# Reading a minibinder's interface with a Vibrio HPt domain

The surface this binder covers on its target, an HPt domain-containing protein from Vibrio, is mostly helical. It takes in the start of the chain, a stretch near the middle and part of the last helix, and it mixes hydrophobic side chains with polar and charged ones.

Target sequence: MVGEENVNEMLCGYRKSLLEALNKLSNAFCGNQVEVIHHISHTMKSSSRFVGADVLAFEFQKLEAATDNLTNVTQDTEFSISSINDQSKLLLDEINQYMNK

Starting minibinder, 87 residues: SPFKPASEYIKSDDPTEYFLNQMKKAFDYPEDGFLEKIEEEYSEEELKELAKKALNDPKKFKLITDFILNGGNDIEEFKEIAKEILN

Computed backbone of the complex, before any changes:
């Protein structure tokens, strides 16, 4: 039977993935690696929907769409990543509170 | 709050249905049609059974949640995971 321990392990995995994604997005933006940004956005959209982080999932969806067929990062790319960073900080606080029993 | 963790299925009147709905949300890639591919391959009853078995076995739970957390979108990979879970 799956219990709270198994869910907390899954949430730890998501938290790690989100923190890594934020770092990779920053590096990819600076390196003009649009395809990397697109791939990260796809992955994080899916995982964010699964954990119920719908606001953040929508932000990743927008970034994924904005980077589809894009060759160079733009000011809109930067704005989207900044918004994702802001929303991620709020989500990380909620996850940490949820897991701190 | 924008955060509703998957653990809310523990408090749900129907944990299997709640988990299935979260799986479908994760797989709903309009640009790829991945959820549509899954629904072409699996009936609603088969997807409910998959969710039920995943909730009753920590190894099966980890198998499907790892697939989701890694942004899994390959129908052949999903079918291999589903085969493992349903058996």
């Amino acid at each position: 039977m799956v219990g709270e321990e198994n869910v907390n392990e899954m949430l730890c995995g998501y938290r790690k993935s989100l923190l890594e994604a934020l770092n990779k997005l920053s590096n990819a933006f600076c390196g003009n690696q649009v395809e990397v940004i697109h791939h990260i956005s796809h992955t994080m959209k899916s995982s964010s929907r699964f954990v119920g982080a719908d606001v953040l999932a929508f932000e990743f969806q927008k970034l994924e769409a904005a980077t589809d067929n894009l060759t160079n990062v733009t000011q809109d790319t930067e704005f989207s990543i900044s918004s994702i960073n802001d929303q991620s900080k709020l989500l990380l606080d909620e996850i940490n509170q949820y897991m701190n029993k | 709050s924008p955060f509703k963790p998957a653990s809310e299925y523990i408090k749900s009147d129907d944990p299997t249905e709640y988990f299935l709905n979260q799986m479908k949300k994760a797989f709903d890639y309009p640009e790829d049609g991945f959820l549509e591919k899954i629904e072409e391959e699996y009936s609603e009853e088969e997807l409910k059974e998959l969710a039920k078995k995943a909730l009753n076995d920590p190894k099966k739970f980890k198998l499907i949640t790892d697939f989701i957390l890694n942004g899994g979108n390959d129908i052949e990979e999903f079918k291999e995971i589903a085969k493992e879970i349903l058996n």

Each step makes one or two swaps in the incumbent, the best binder so far. All structures and outcomes here are computed predictions, and none has been tested by experiment.

## 1. Ile10Phe and Glu31Lys

Checked in silico, Ile10Phe with Glu31Lys looks like an upgrade. In the binder's first helix, Ile10 rests against target Gly3, and the larger phenylalanine also reaches Val7. In a binder loop, Glu31 pairs with target Lys45 but sits near the negative Glu64; lysine removes that like-charge pairing and bridges to target Asp68. Better packing and less repulsion could both help, though neither is tested alone. Both swaps are kept.

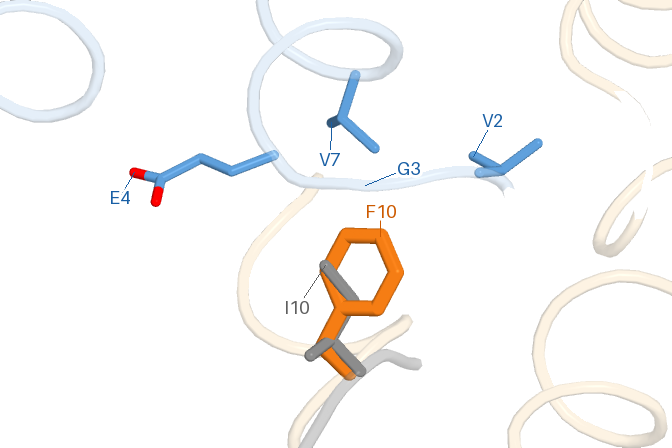
Ile10Phe, with the old side chain gray, the new one orange, and target Val2, Gly3, Glu4 and Val7 blue. The close-ups each come from a single predicted structure, whose polar contacts are dashed; the text follows the consensus of the predictions, so the two can differ.

## 2. Ser1Arg and Pro58Phe

Against the incumbent, Ser1Arg with Pro58Phe likely loses on predicted binding. Arginine turns a hydrogen bond with target Glu94 into a salt bridge. In the binder's fifth helix, Phe58 keeps proline's contact with target Asn6 and reaches Glu9, but leaves Met1 and Val2. Binder Asn56 also loses its backbone hydrogen bond to Met1. A looser hold on the target's N-terminus may be the cost, but either swap could be responsible. Neither is kept.

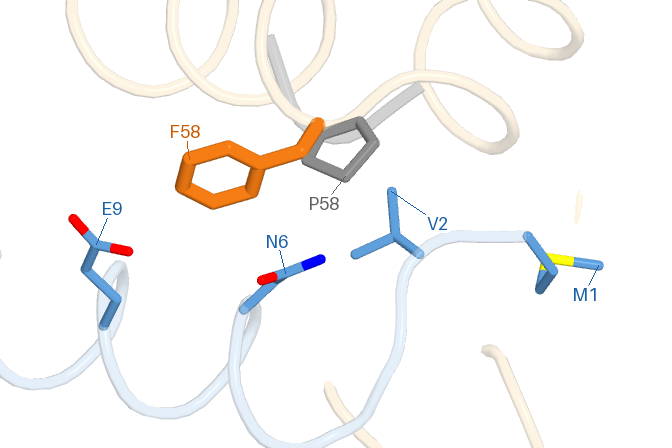
Pro58Phe beside target Met1, Val2, Asn6 and Glu9.

## 3. Lys25Asp

Lys25Asp is expected to weaken binding. From the binder's second helix, Lys25 forms a salt bridge with target Asp54 while its backbone hydrogen-bonds to Arg49. Aspartate bridges to Arg49 instead, and binder Asp28 loses its backbone bond to that arginine. Placing a negative charge near Asp54 plausibly outweighs the new pairing. Lysine stays.

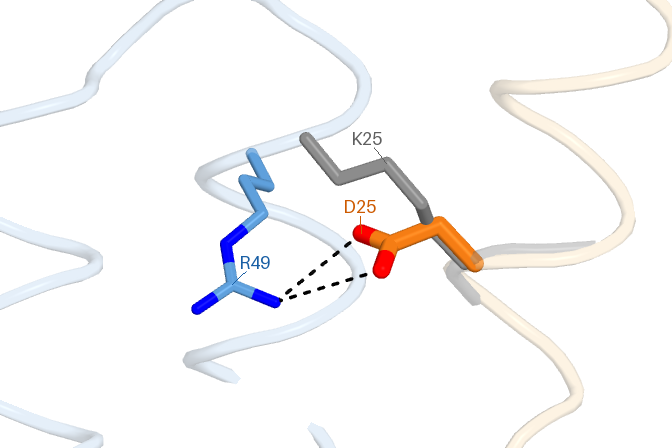
Lys25Asp near target Arg49, with the old binder laid onto the new pose.

## 4. Ala54Ser

Carrying Ala54Ser, the modelled complex appears as stable as the incumbent. Either side chain, set in the binder's fourth helix, only grazes target Val2, and the added hydroxyl finds no partner there. Alanine stays.

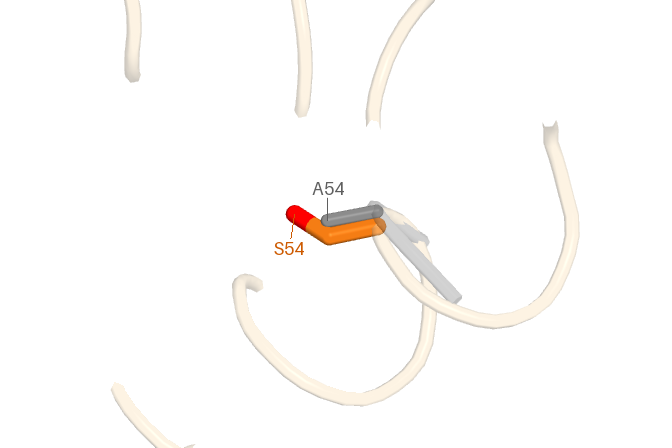
Ala54Ser, with no target residue close enough to draw.

## 5. Pro2Asn

In silico, Pro2Asn looks like a wash. Proline, in the binder's opening loop, just brushes target Val55. Asparagine lies against target Glu94 and hydrogen-bonds to it through both backbone and side chain. Such bonds may gain little because they replace bonds to water. The swap is dropped.

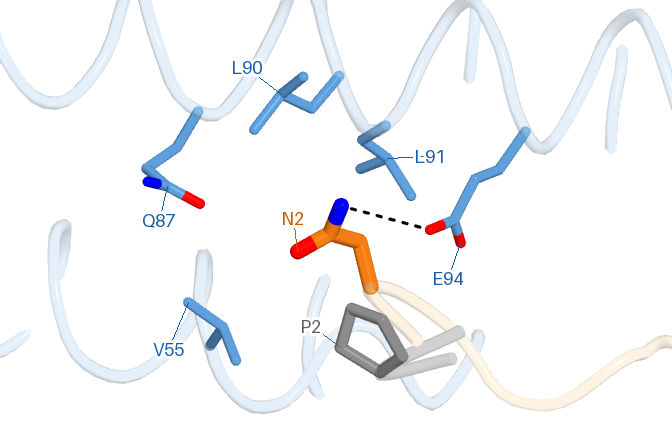
Pro2Asn among target Val55, Gln87, Leu90, Leu91 and Glu94.

## 6. Ser1Phe and Ile68Trp

Ser1Phe with Ile68Trp is predicted to lose to the incumbent by a wide margin. Phenylalanine cannot make serine's hydrogen bond to target Glu94. In the binder's fifth helix, tryptophan meets target Phe50 as isoleucine does, but neighbouring binder Leu69 loses contact with target Ser47. The bulky ring may crowd this region, although the contacts hardly explain so large a drop and the swaps are not separated. Both are rejected.

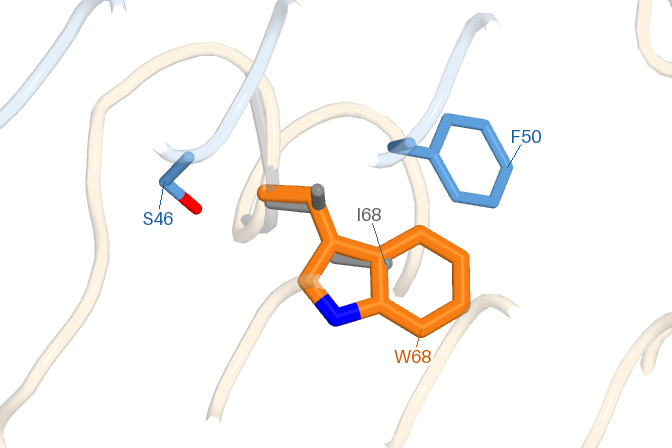
Ile68Trp beside target Ser46 and Phe50.

## 7. Phe3Ser

Phe3Ser is expected to leave binding about as it is. In the binder's opening loop, the ring nestles among target Val51, Ala53, Leu91, Glu94 and Ile95, whereas serine retains only Leu91. The contacts do not explain why shedding so much packing costs so little. The incumbent keeps Phe3.

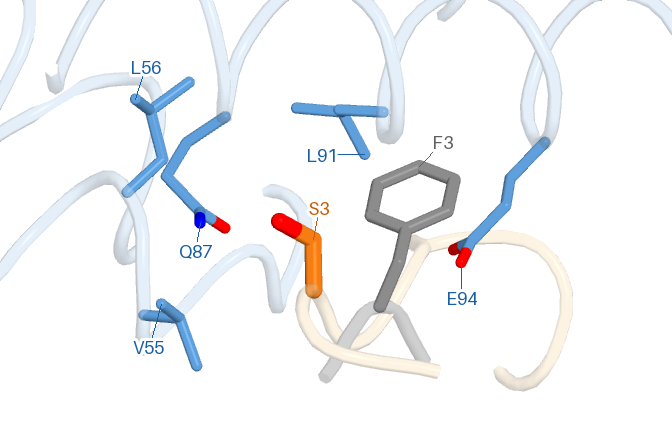
Phe3Ser near target Val55, Leu91 and Glu94, with the old binder laid onto the new pose.

## 8. Tyr29Asp

With Tyr29Asp, the computed complex appears more stable than the incumbent. Tyrosine, in the loop after the binder's second helix, leans on target Lys45 and Glu64. Aspartate makes a salt bridge with Lys45 and a hydrogen bond to target His42. These may suit the polar patch better than tyrosine's packing does, despite the nearby negative charge of Glu64. Asp29 is carried forward.

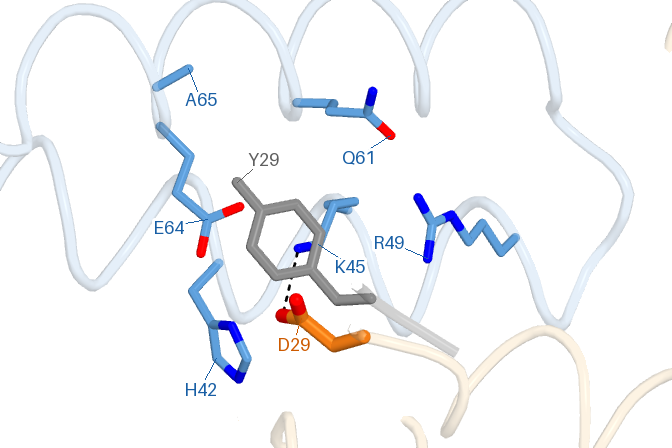
Tyr29Asp among target His42, Lys45, Arg49 and Glu64.

## 9. Lys25Asn

Checked computationally, Lys25Asn looks like an even trade. The salt bridge to target Asp54 gives way to packing and hydrogen bonds with target Arg49. Compare step 3: aspartate and asparagine both give up the bridge, but only aspartate fares worse, which suggests that negative charge is the trouble there. Lys25 remains.

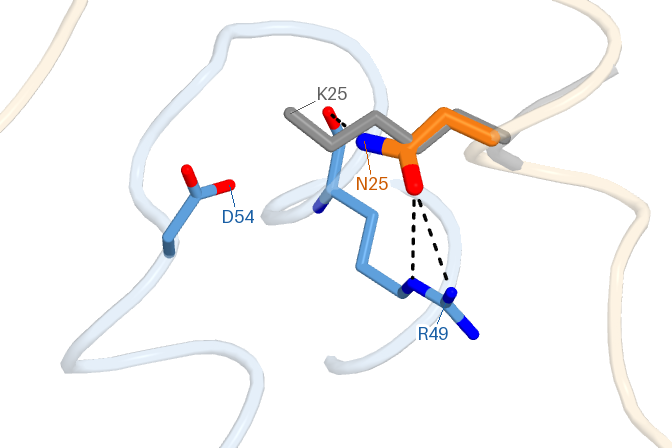
Lys25Asn beside target Arg49 and Asp54.

## 10. Pro5Phe

Set against the incumbent, Pro5Phe likely wins on predicted binding. Proline, in the binder's first helix, contacts only target Val51. Phenylalanine spreads across target Val7, Met10, Phe50 and Val51, and the backbones of binder residues 4 and 5 now hydrogen-bond to that of Val51. Covering this hydrophobic patch probably helps, as may gaining the backbone NH that proline lacks. Phe5 joins the incumbent.

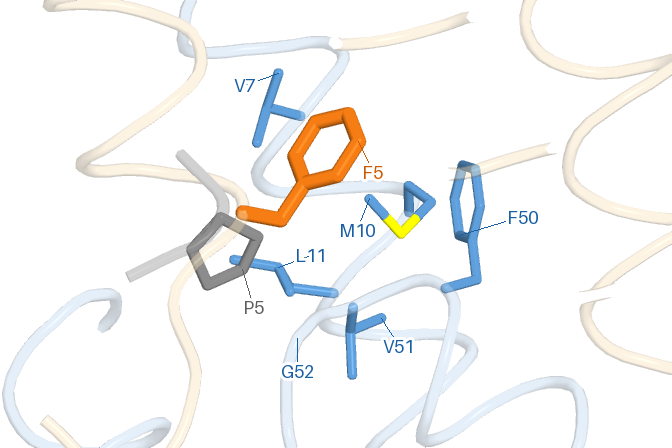
Pro5Phe among target Val7, Met10, Phe50 and Val51.

## 11. Asp32Glu

Asp32Glu is predicted to make little difference to binding. The binder's loop aspartate only skims target His42, and the longer glutamate finds no lasting partner, so little seems to be at stake. Asp32 stays.

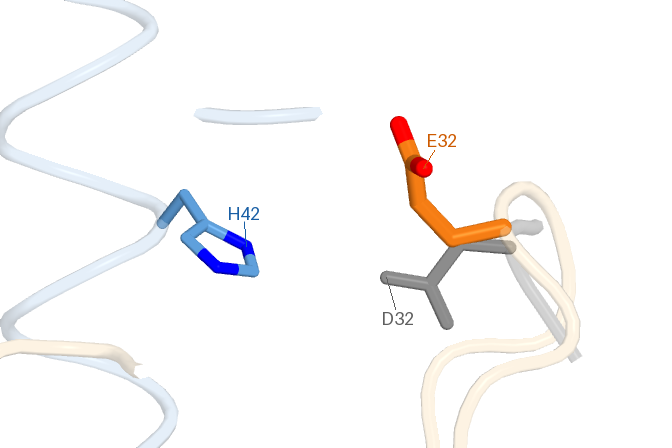
Asp32Glu near target His42.

## 12. Phe3His

Carrying Phe3His, the modelled complex seems about as stable as the incumbent. Phenylalanine's packing with target Leu11, Ala53, Leu91, Glu94, Ile95 and Tyr98 gives way to glancing contacts in the same area. Together with step 7, this suggests that the design depends little on this ring, however well seated it looks. Histidine is not adopted.

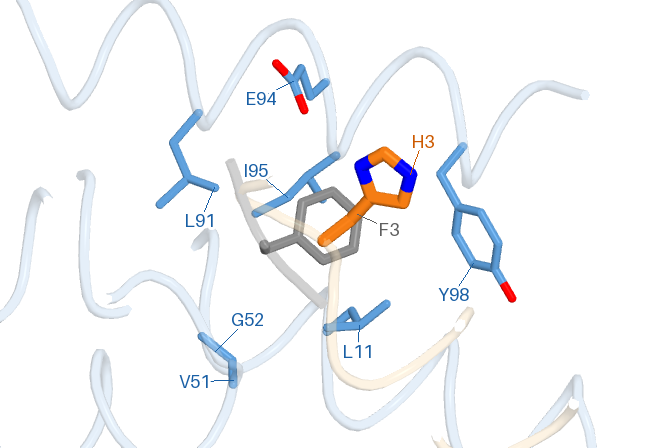
Phe3His among target Leu11, Val51, Leu91, Glu94, Ile95 and Tyr98.

## 13. Gln22Lys

In silico, Gln22Lys looks like a downgrade. From the binder's second helix, glutamine hydrogen-bonds to the backbone of target Arg49 and Phe50. Lysine keeps the bond to Arg49 and the packing against Phe50, but loses the bond to Phe50. A neutral amide, able to both donate and accept, probably fits this stretch of backbone better than a charged amine. Gln22 is retained.

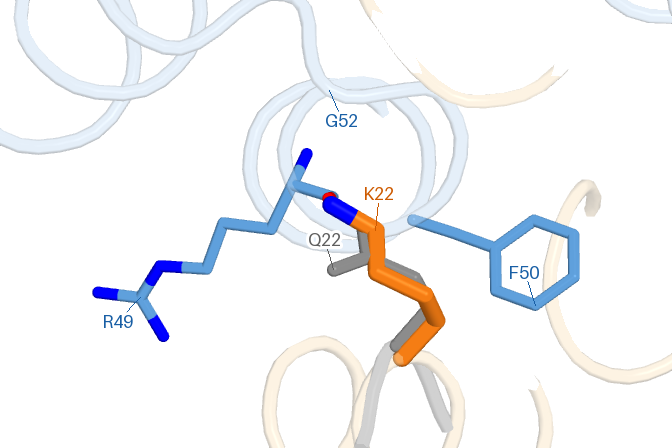
Gln22Lys beside target Arg49, Phe50 and Gly52.

## 14. Asp57Val

Asp57Val likely ties with the incumbent on predicted binding. This binder loop position has only marginal contact with target Val2, whether acidic or hydrophobic, which may be why its chemistry matters little. Aspartate stays.

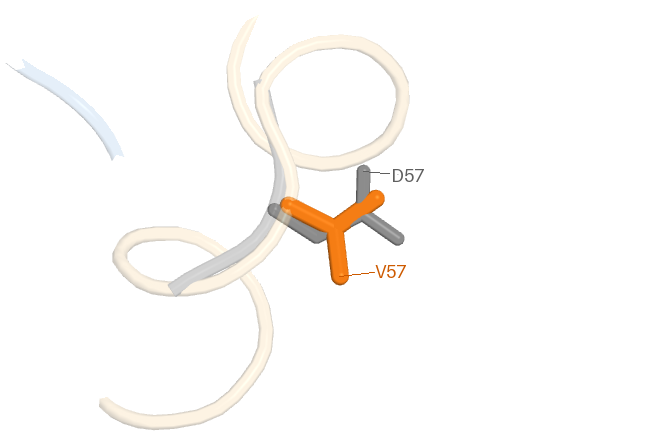
Asp57Val, with no target residue near enough to show.

## 15. Asn70Ser

Asn70Ser is expected to leave binding much the same. One small polar side chain replaces another in the binder's fifth helix, and neither does more than brush target Thr43. The incumbent stands.

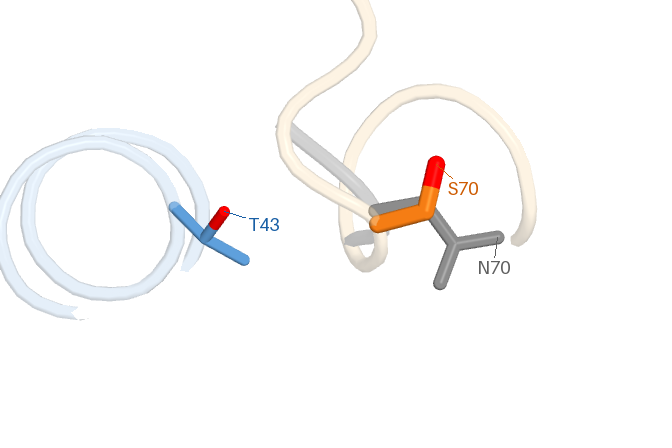
Asn70Ser near target Thr43.

## 16. Asp29Phe

With Asp29Phe, the computed complex appears as stable as the incumbent. The ring gives up the salt bridge to target Lys45, escapes the like charge of Glu64, and lies against His42, Lys45 and Ser46. Elsewhere, binder Asp32 gains a hydrogen bond to target His42, and binder Lys25 loses its bridge to target Asp54. These changes may cancel. Negative charge is evidently optional at position 29, and the contacts do not settle why phenylalanine matches aspartate when tyrosine, in an earlier background, does not. Asp29 stays.

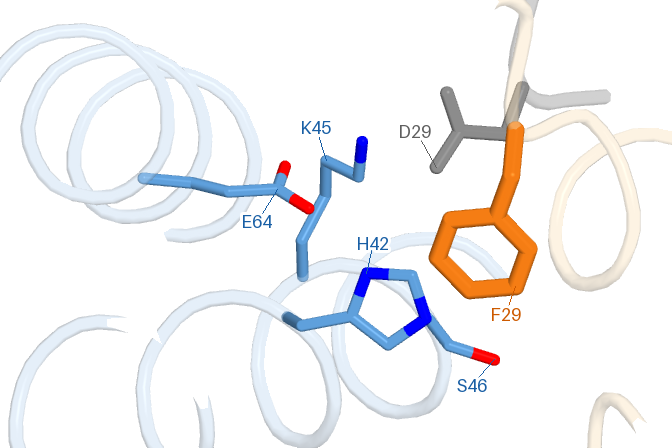
Asp29Phe among target His42, Lys45, Ser46 and Glu64.

## 17. Ala54Ser

Checked in silico on an incumbent that now includes Asp29 and Phe5, Ala54Ser looks like a wash. As in step 4, both residues sit at the edge of contact with target Val2. Alanine is retained.

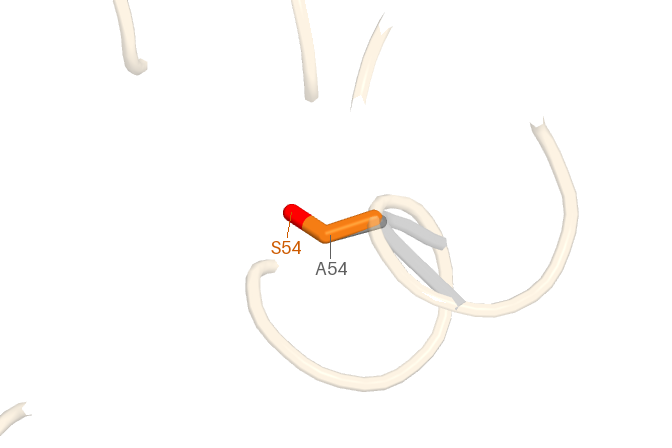
Ala54Ser, with no target residue within drawing range.

## 18. Met23Leu and Thr65Val

Against the incumbent, Met23Leu with Thr65Val likely draws on predicted binding. In the binder's second helix, leucine settles against target Phe50, which methionine scarcely reaches. In the fifth, valine keeps the contacts of the similarly shaped threonine with target Met10 and Phe50. Perhaps Phe50 is already well enough covered that more packing adds little. Neither swap is kept.

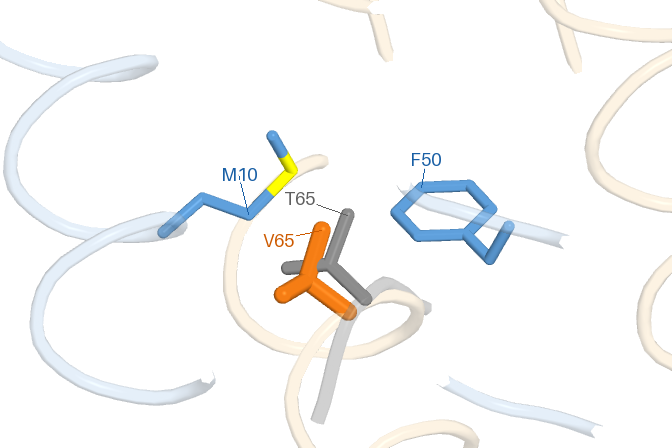
Thr65Val beside target Met10 and Phe50.

## 19. Lys4Phe

Lys4Phe is expected to have little effect on binding. Lysine, in the binder's opening loop, makes a backbone-to-backbone hydrogen bond with target Val51, while phenylalanine only grazes that residue. The contacts leave unexplained why losing the bond has no clear cost. Lys4 stays.

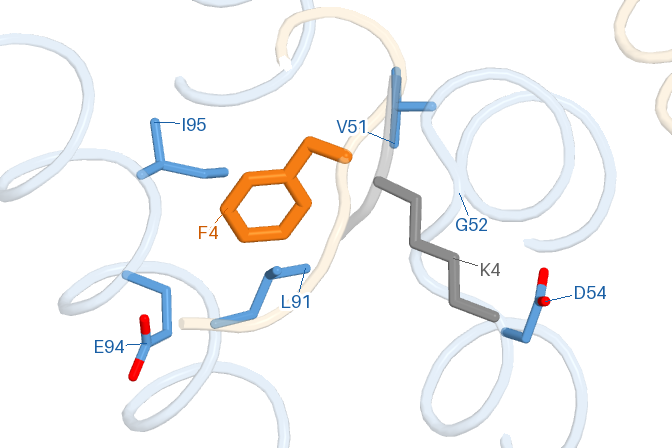
Lys4Phe near target Val51, Gly52, Asp54 and Glu94.

## What this target wants from a binder

The best design carries Pro5Phe, Ile10Phe, Tyr29Asp and Glu31Lys. It is predicted to be a far better binder than the start, and its interface is modelled with confidence.

Final sequence: SPFKFASEYFKSDDPTEYFLNQMKKAFDDPKDGFLEKIEEEYSEEELKELAKKALNDPKKFKLITDFILNGGNDIEEFKEIAKEILN

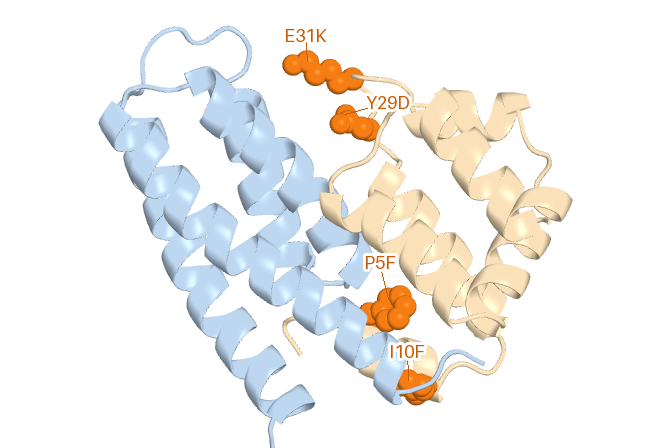
The final complex, with the target pale blue, the binder pale orange, and side chains that differ from the start as orange spheres.

The predictions favor hydrophobic cover over target Val7, Met10, Phe50 and Val51. Phenylalanine at binder position 5 has the clearest support, and binder Phe19, Phe61, Thr65 and Ile68 also line this region. Phe10 extends the cover, though its benefit is seen only together with Lys31.

Around that patch, they favor matched polar groups: glutamine at binder position 22 for the backbone of target Arg49 and Phe50, and lysine or asparagine at 25. Position 29 does about equally well with aspartate or phenylalanine facing target Lys45, and the favored designs have lysine at 31 facing target Asp68. Binder positions 2, 3, 4, 23, 32, 54, 57 and 70 tolerate the swaps tried, and 65 accepts valine alongside Leu23.

The predictions argue against aspartate at binder position 25 and lysine at 22. They also disfavor the bulky pairs Arg1 with Phe58 and, most strongly, Phe1 with Trp68.